Designing a minibinder for a Phytophthora OTU domain-containing protein

The target is an OTU domain-containing protein from Phytophthora, possibly just one domain of it: MHEWHLRYQHLFDDDDSDDDKEGLCLQKPAWYTPEDIRSSLFCCLRHAFARYEDDYLTDLTQYMQELEELSGLFDEDYLVSIRNEQSDGSELAIFAAAQYHGCNIELKTLNYNCKVVSTFTYSVDDASRTISIARIGLYYCLQVEGMHI

The starting binder is: SPLEELKEIFKGDANIFKSFIKLLEKLIKIYENAEEKNEDVIESLKEILIDVKEGKLSVEQTLLKIVYALRQ

Predicted structure:
């Protein structure tokens, strides 16, 4: 039996004062690290855009259903799982979020040694902002504004 | 339409990257043979083709890069 939380715990235990790694990209306070592992992407989005109201994910998943570029790719179980905070969905949800917020979203995928192995930007024409998130396996963290890597 | 063909490849279960490559080669030919060439689209599609052949993109990233290229 393989628990997601046990795999990733060592990346986010920042109470250790003996941390001597230089240039760590996940160090607090530079990173917002959601506690809800199952909905960490959407926790990052709620934080970045100050959208803490109960209907945010309902509004976002309705927008996803209507997005012409991806119409037909989101079944109801997929959208319900996002709405119920049981899944972060997929990278298609990140594309939709970028369009919904009118904001570029830069995704840095890290390996378990915290090395960036890829970068992909979900761009929007005339975007007013760019936010940066990191993904380690299935877990998402948000780079705090003003601290870019 | 290219977008509908792209979506059908994404929904498929087998040889998805092979199908993406075939679609990319087809689209590059179509755009290169157009009376008025869109060089930005052609360049983007060629870069995506190289990246897919080199194994640099996920299935979803490939889909989305093609969507971005076709929006130009």
């Amino acid at each position: 039996m393989h628990e997601w939380h046990l795999r990733y715990q060592h990346l986010f235990d920042d109470d250790d004062s003996d941390d001597d790694k230089e240039g760590l990209c996940l160090q607090k306070p530079a990173w917002y690290t959601p506690e809800d592992i199952r909905s960490s992407l959407f926790c990052c989005l709620r934080h970045a855009f100050a959208r803490y109201e109960d209907d945010y994910l309902t509004d976002l998943t309705q927008y996803m259903q209507e997005l012409e570029e991806l119409s037909g790719l989101f079944d109801e179980d997929y959208l319900v799982s996002i709405r119920n905070e049981q899944s972060d969905g997929s990278e298609l949800a990140i594309f939709a979020a970028a369009q919904y917020h009118g904001c570029n979203i830069e995704l840095k995928t890290l390996n378990y040694n915290c090395k960036v192995v890829s970068t992909f930007t979900y761009s929007v024409d005339d975007a007013s902002r760019t936010i940066s998130i990191a993904r380690i396996g299935l877990y998402y963290c948000l780079q705090v504004e003003g601290m870019h890597i | 339409s290219p977008l509908e063909e792209l979506k059908e490849i994404f929904k498929g279960d087998a040889n998805i990257f092979k199908s993406f490559i075939k679609l990319l080669e087809k689209l590059i030919k179509i755009y290169e043979n157009a009376e008025e060439k869109n060089e930005d689209v052609i360049e983007s599609l060629k870069e995506i083709l190289i990246d897919v052949k080199e194994g640099k993109l996920s299935v979803e990233q490939t889909l989305l890069k093609i969507v971005y290229a076709l929006r130009q």

All structures and effects on binding here are computed by a prediction model, and none has been measured.

Is binding impaired by L64→F? Yes, it is predicted to be impaired. In the starting design, L64 sits on the binder's fourth helix and rests against the target's L92, F95 and Y122. Phenylalanine keeps these hydrophobic partners and also reaches target L70. Elsewhere, however, binder K7 loses its contact with L70 and a hydrogen bond to target S71, and binder E60 loses its hydrogen bond to target S90. In this setting the larger side chain seems to fit at its neighbors' expense. The starting design stays the best so far.

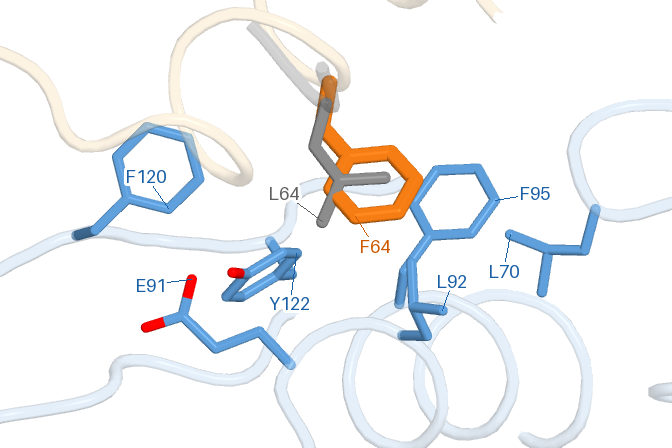
L64→F beside target L70, L92, F95 and Y122, with the old side chain in gray, the new one in orange and the target's residues in blue. Throughout, dashed lines are the polar contacts of just the one model drawn; the description keeps to bonds found in a majority of the models.

Is binding gained or reduced with A14→K? Gained, according to the prediction. Position 14 lies in a binder loop, where neither alanine nor lysine keeps up any contact with the target, so the contacts don't explain the gain. Lysine is well suited to solvent and might affect the loop or the binder's overall charge, but that is conjecture. K14 is carried forward.

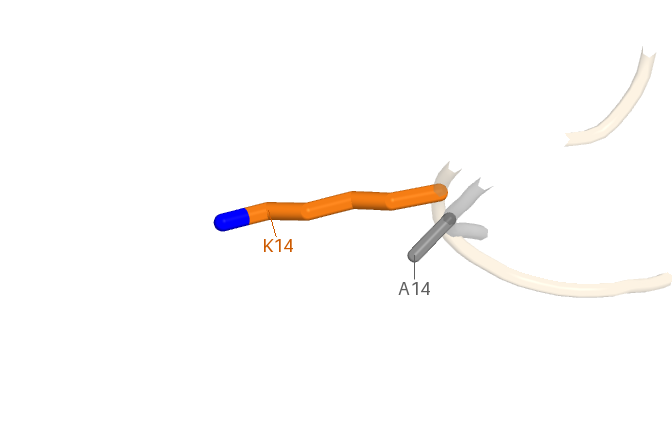
A14→K, with no target residue near enough to be drawn.

If we make L63→I, do we lose affinity? Yes, predicted affinity falls sharply. Binder L63, on the fourth helix, only grazes the target's L70, L73 and L92, yet with isoleucine the model can no longer place the binder reliably. The two residues are the same size, but isoleucine branches right next to the backbone, which is less favorable in a helix and puts its bulk in a different place. That may disturb how the helix is seated. L63 stays.

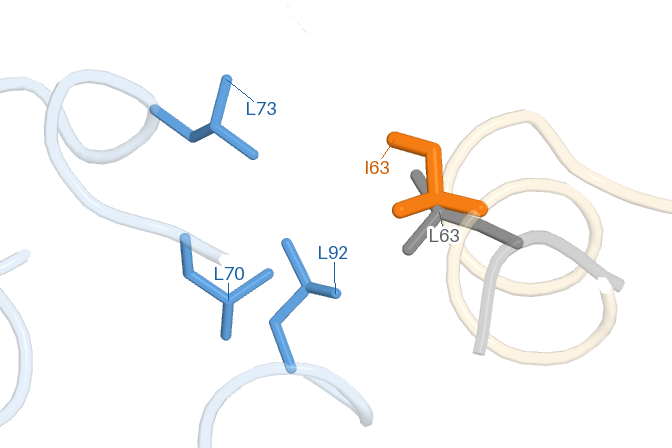
L63→I near target L70, L73 and L92.

Is binding impaired by L64→F now that K14 is present? Yes, the model again predicts weaker binding. The ring adds target L70 to leucine's partners L92, F95 and Y122. On the binder's first helix, L3 picks up target E68 and K7 picks up target E69, but K7 gives up L70 and a hydrogen bond to S71. Binder E60 also loses its hydrogen bond to the backbone of target E91. The new contacts apparently do not repay these losses, and leucine is kept.

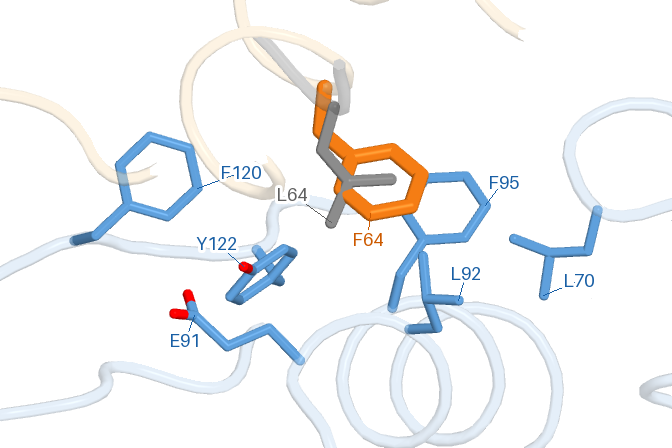
L64→F among target L70, E91, L92, F95, F120 and Y122.

Is binding gained or reduced with I9→V? The prediction is a gain. This mutation trims a methyl group from a residue on the binder's first helix that has no lasting contact with the target in either form. Further along the same helix, L3 gains a contact with target E68. A small adjustment in how the helix sits could account for this, though the link is indirect. V9 joins K14 in the best design so far.

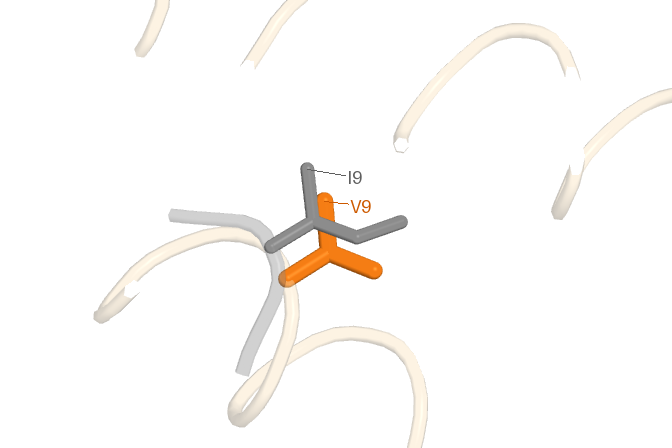
I9→V, with no target residue within drawing range.

If we make L64→F alongside V9 and K14, do we lose affinity? Yes, computed affinity falls. Phenylalanine now spreads to target L70 and F120 as well as L92, F95 and Y122. Meanwhile, hydrogen bonds disappear between binder K7 and target S71, binder S58 and target E91, and binder E60 and the E91 backbone. Touching more of the target is evidently not enough in this design, perhaps because the polar contacts around the ring suffer. The mutation is dropped.

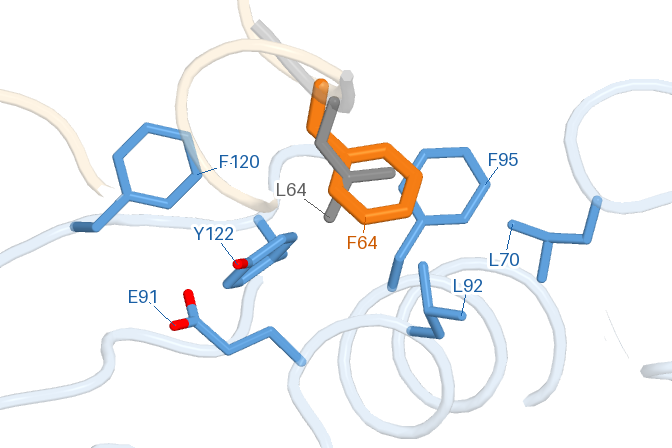
L64→F with target L70, L92, F95, F120 and Y122 around it.

Is binding impaired by I16→V? No, it is predicted to be about the same. Position 16 is on the binder's second helix, and neither side chain engages the target. Exchanging one branched hydrophobic residue for a slightly smaller one seems to matter little here. With nothing gained, the best design so far keeps I16.

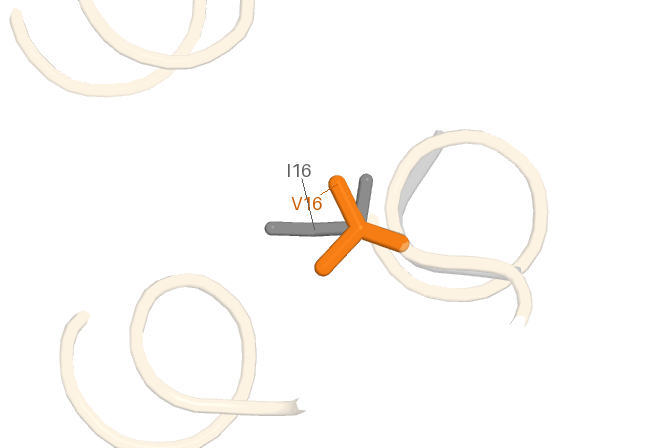
I16→V, with no target residue close enough to show.

Is binding gained or reduced with L64→S? Greatly reduced, in the prediction. Binder L64 covers the target's L92, F95 and Y122, and with serine in its place the model finds no dependable arrangement of the complex. A short, polar side chain would probably leave a gap against these hydrophobic residues and put a hydroxyl group in greasy surroundings. This suggests that position 64 needs nonpolar bulk, and leucine remains.

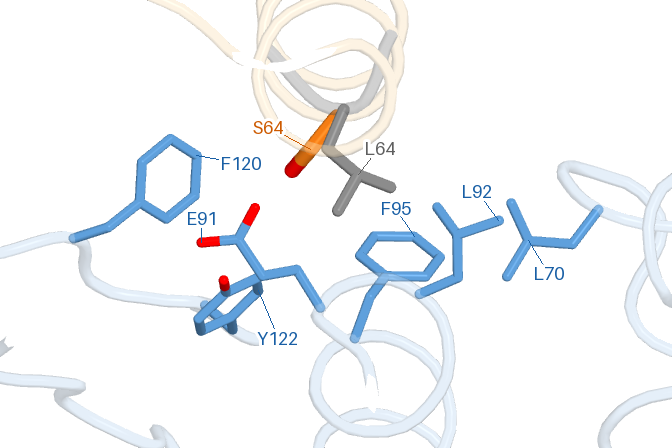
L64→S, overlaid on the earlier design's pose, near target L92, F95 and Y122.

If we make E60→H, do we lose affinity? Yes, the model predicts a large drop. Binder E60, on the fourth helix, lies against target E91 and L92 and hydrogen-bonds to the E91 backbone, despite the nearby like charge. Histidine removes that repulsion, touches both residues and makes its own hydrogen bond to E91. But the backbone bond is gone, and neighboring binder Q61 loses both its hydrogen bond and its close fit with E91. A new contact between binder V67 and target F95 does not make up for it. The slender, flexible glutamate seems to suit this spot better than a ring, so E60 is retained.

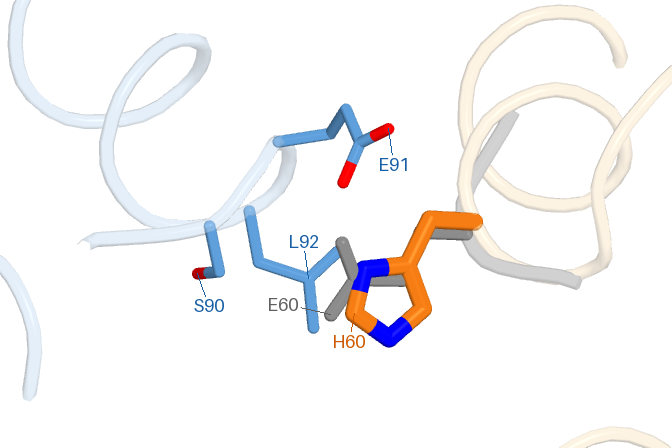
E60→H next to target S90, E91 and L92.

Is binding impaired by L3→F? Yes, and the predicted loss is large. Near the start of the first helix, binder L3 leans on target E68 and E69, whose carbon stems can support a hydrophobic side chain. Phenylalanine holds on to E69 alone, and binder R71 loses its contact with target F95. The stiff ring may sit poorly on this acidic edge, although these changes look modest for so large a drop. L3 is kept.

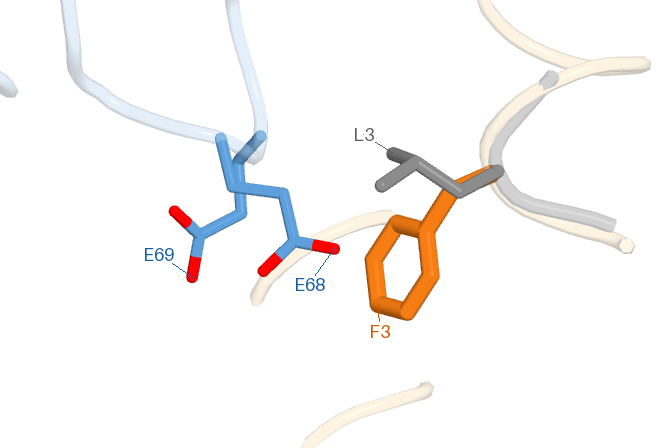
L3→F beside target E68 and E69.

Is binding gained or reduced with K7→H? It is predicted to be reduced. From the first helix, binder K7 lies along target E69, L70 and L73 and hydrogen-bonds to the E68 backbone and to S71, including its backbone. Histidine touches L70, S71 and L73, but trades those bonds for a link to the E69 backbone. Binder L3 loses target E68, while binder L63 gains target L73. Lysine's reach and positive tip probably serve this acidic helix end and the following loop better than a short, mostly neutral ring. K7 stays.

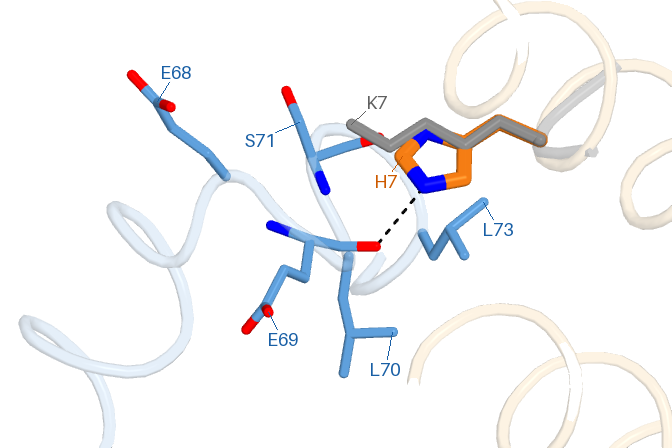
K7→H with target E68, E69, L70, S71 and L73.

If we make I48→T/S58→N/L63→F/V67→I, do we lose affinity? No, we are predicted to gain it. Binder position 48, on the third helix, is away from the target before and after. In the loop leading into the fourth helix, N58 hydrogen-bonds to target E91 as serine did. F63 extends from target L92 to L73, and I67 keeps valine's contact with target E69, while binder K65 loses touch with target F120. Wider hydrophobic coverage by F63 is a plausible benefit, but the mutations came together and none can be credited alone. All four are carried forward.

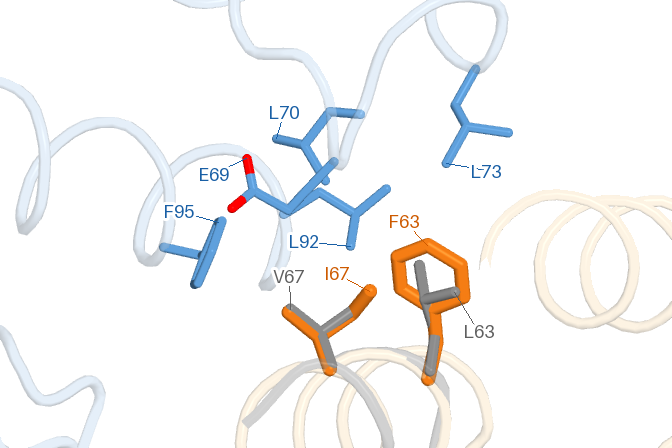
L63→F and V67→I near target E69, L70, L73, L92 and F95.

Is binding impaired by E60→F? Yes, severely, by the model's estimate. Glutamate at this binder position fits against target E91 and L92 and bonds to the E91 backbone. With phenylalanine, no trustworthy bound structure emerges. Its side chain cannot make that hydrogen bond and may be too bulky for the space. As with histidine, replacing the like charge with a ring appears to cost much more than it saves, and E60 remains.

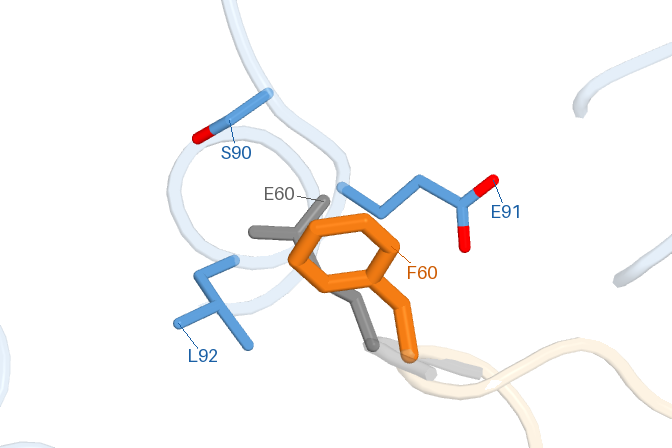
E60→F beside target S90, E91 and L92.

Is binding gained or reduced with Y68→Q? Predicted binding is sharply reduced. Binder Y68, late in the fourth helix, nestles against target F95, Y122 and S123 and hydrogen-bonds to the S123 backbone. Glutamine preserves the hydrogen bond but none of the packing. The binder shifts on the target, and its K7 loses target L73. The aromatic ring therefore seems to help hold the binder in position in a way the hydrogen bond alone cannot. Y68 is kept.

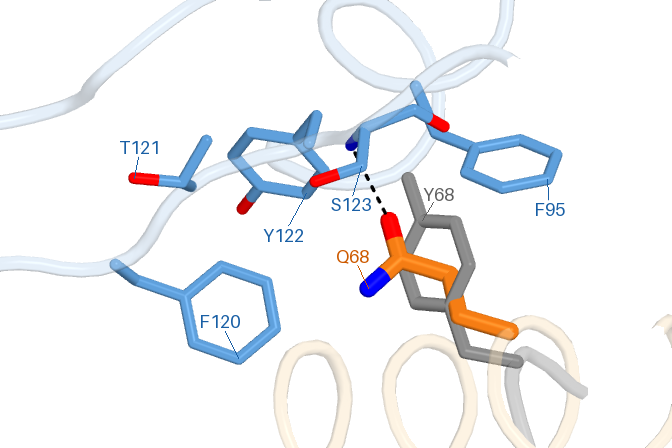
Y68→Q facing target F95, F120, Y122 and S123.

If we make L64→F in the design that now carries T48, N58, F63 and I67, do we lose affinity? No, this time the prediction is a gain. The ring keeps target L92, F95 and Y122, leaves E91 and reaches L70. Familiar costs return, as binder K7 loses a hydrogen bond to target S71 and binder E60 loses its bond to the E91 backbone. Binder F63 also comes away from target L92. However, binder K65 and Y68 now meet target F120, and binder R71 meets target E69. The changed neighbors may let the fourth helix settle around the ring, which would explain why a mutation that hurt earlier designs helps this one. F64 is carried forward.

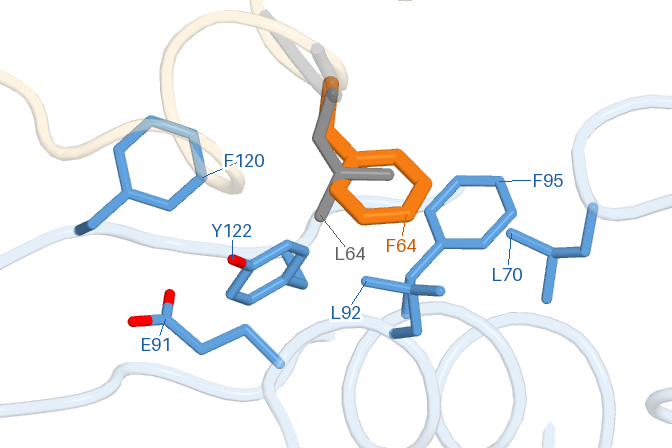
L64→F amid target L70, E91, L92, F95, F120 and Y122.

Is binding impaired by K14→A/N58→D/T62→I/F64→L? Yes, it is predicted to be badly impaired. The model cannot settle on a bound structure, so only the old contacts offer clues. Binder K14 and T62 had no sustained contact with the target, N58 bonded to target E91, and F64 covered target L70, L92, F95 and Y122. The set undoes two earlier gains, puts a negative charge near E91 and adds a hydrophobic side chain to the fourth helix. Any of these could contribute, and none of the mutations is kept.

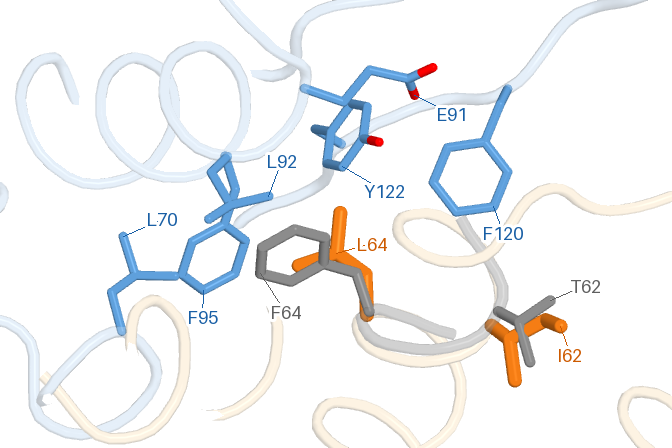
F64→L and T62→I, overlaid on the earlier design's pose, near target L70, E91, L92, F95, F120 and Y122.

The best design overall carries I9→V/A14→K/I48→T/S58→N/L63→F/L64→F/V67→I. Its interface is modelled with confidence, and it is predicted to bind far better than the starting design. Its sequence is: SPLEELKEVFKGDKNIFKSFIKLLEKLIKIYENAEEKNEDVIESLKETLIDVKEGKLNVEQTFFKIIYALRQ

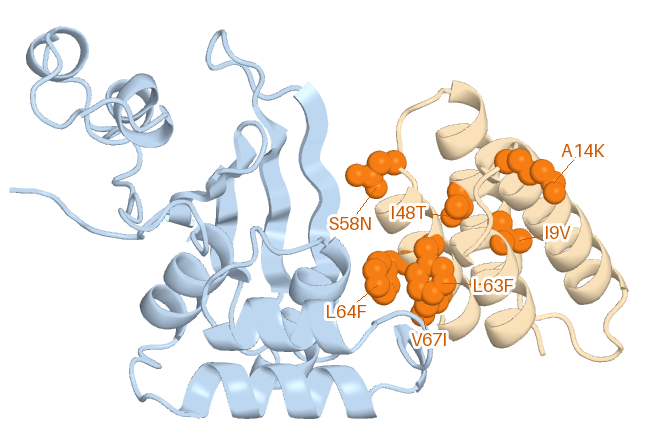
The whole final complex, with the target in pale blue, the binder in pale orange and the side chains that differ from the start as orange spheres.

For this target, the predictions favor a binder whose fourth helix covers the hydrophobic surface formed by target L70, L92, F95, F120 and Y122. Binder position 64 needs a large nonpolar side chain, with phenylalanine beating leucine only once N58, F63, I67 and T48 are present. Position 68 favors tyrosine, which combines aromatic packing with a hydrogen bond to the target's S123 backbone. Position 63 accepts leucine or, in the combination tried, phenylalanine.

Around that center, the predictions favor leucine at binder position 3 and lysine at 7 against the target's E68 to L73 stretch, where binder F10 and K11 also touch L73 and binder R71 forms a salt bridge with E69. Near target E91, they favor glutamate at 60 despite its charge, with N58 and Q61 supplying hydrogen bonds. V9 and K14 help without touching the target. The changes to avoid are the rings tried at 3, 7 and 60, isoleucine at 63, a small polar residue at 64 and the loss of the ring at 68.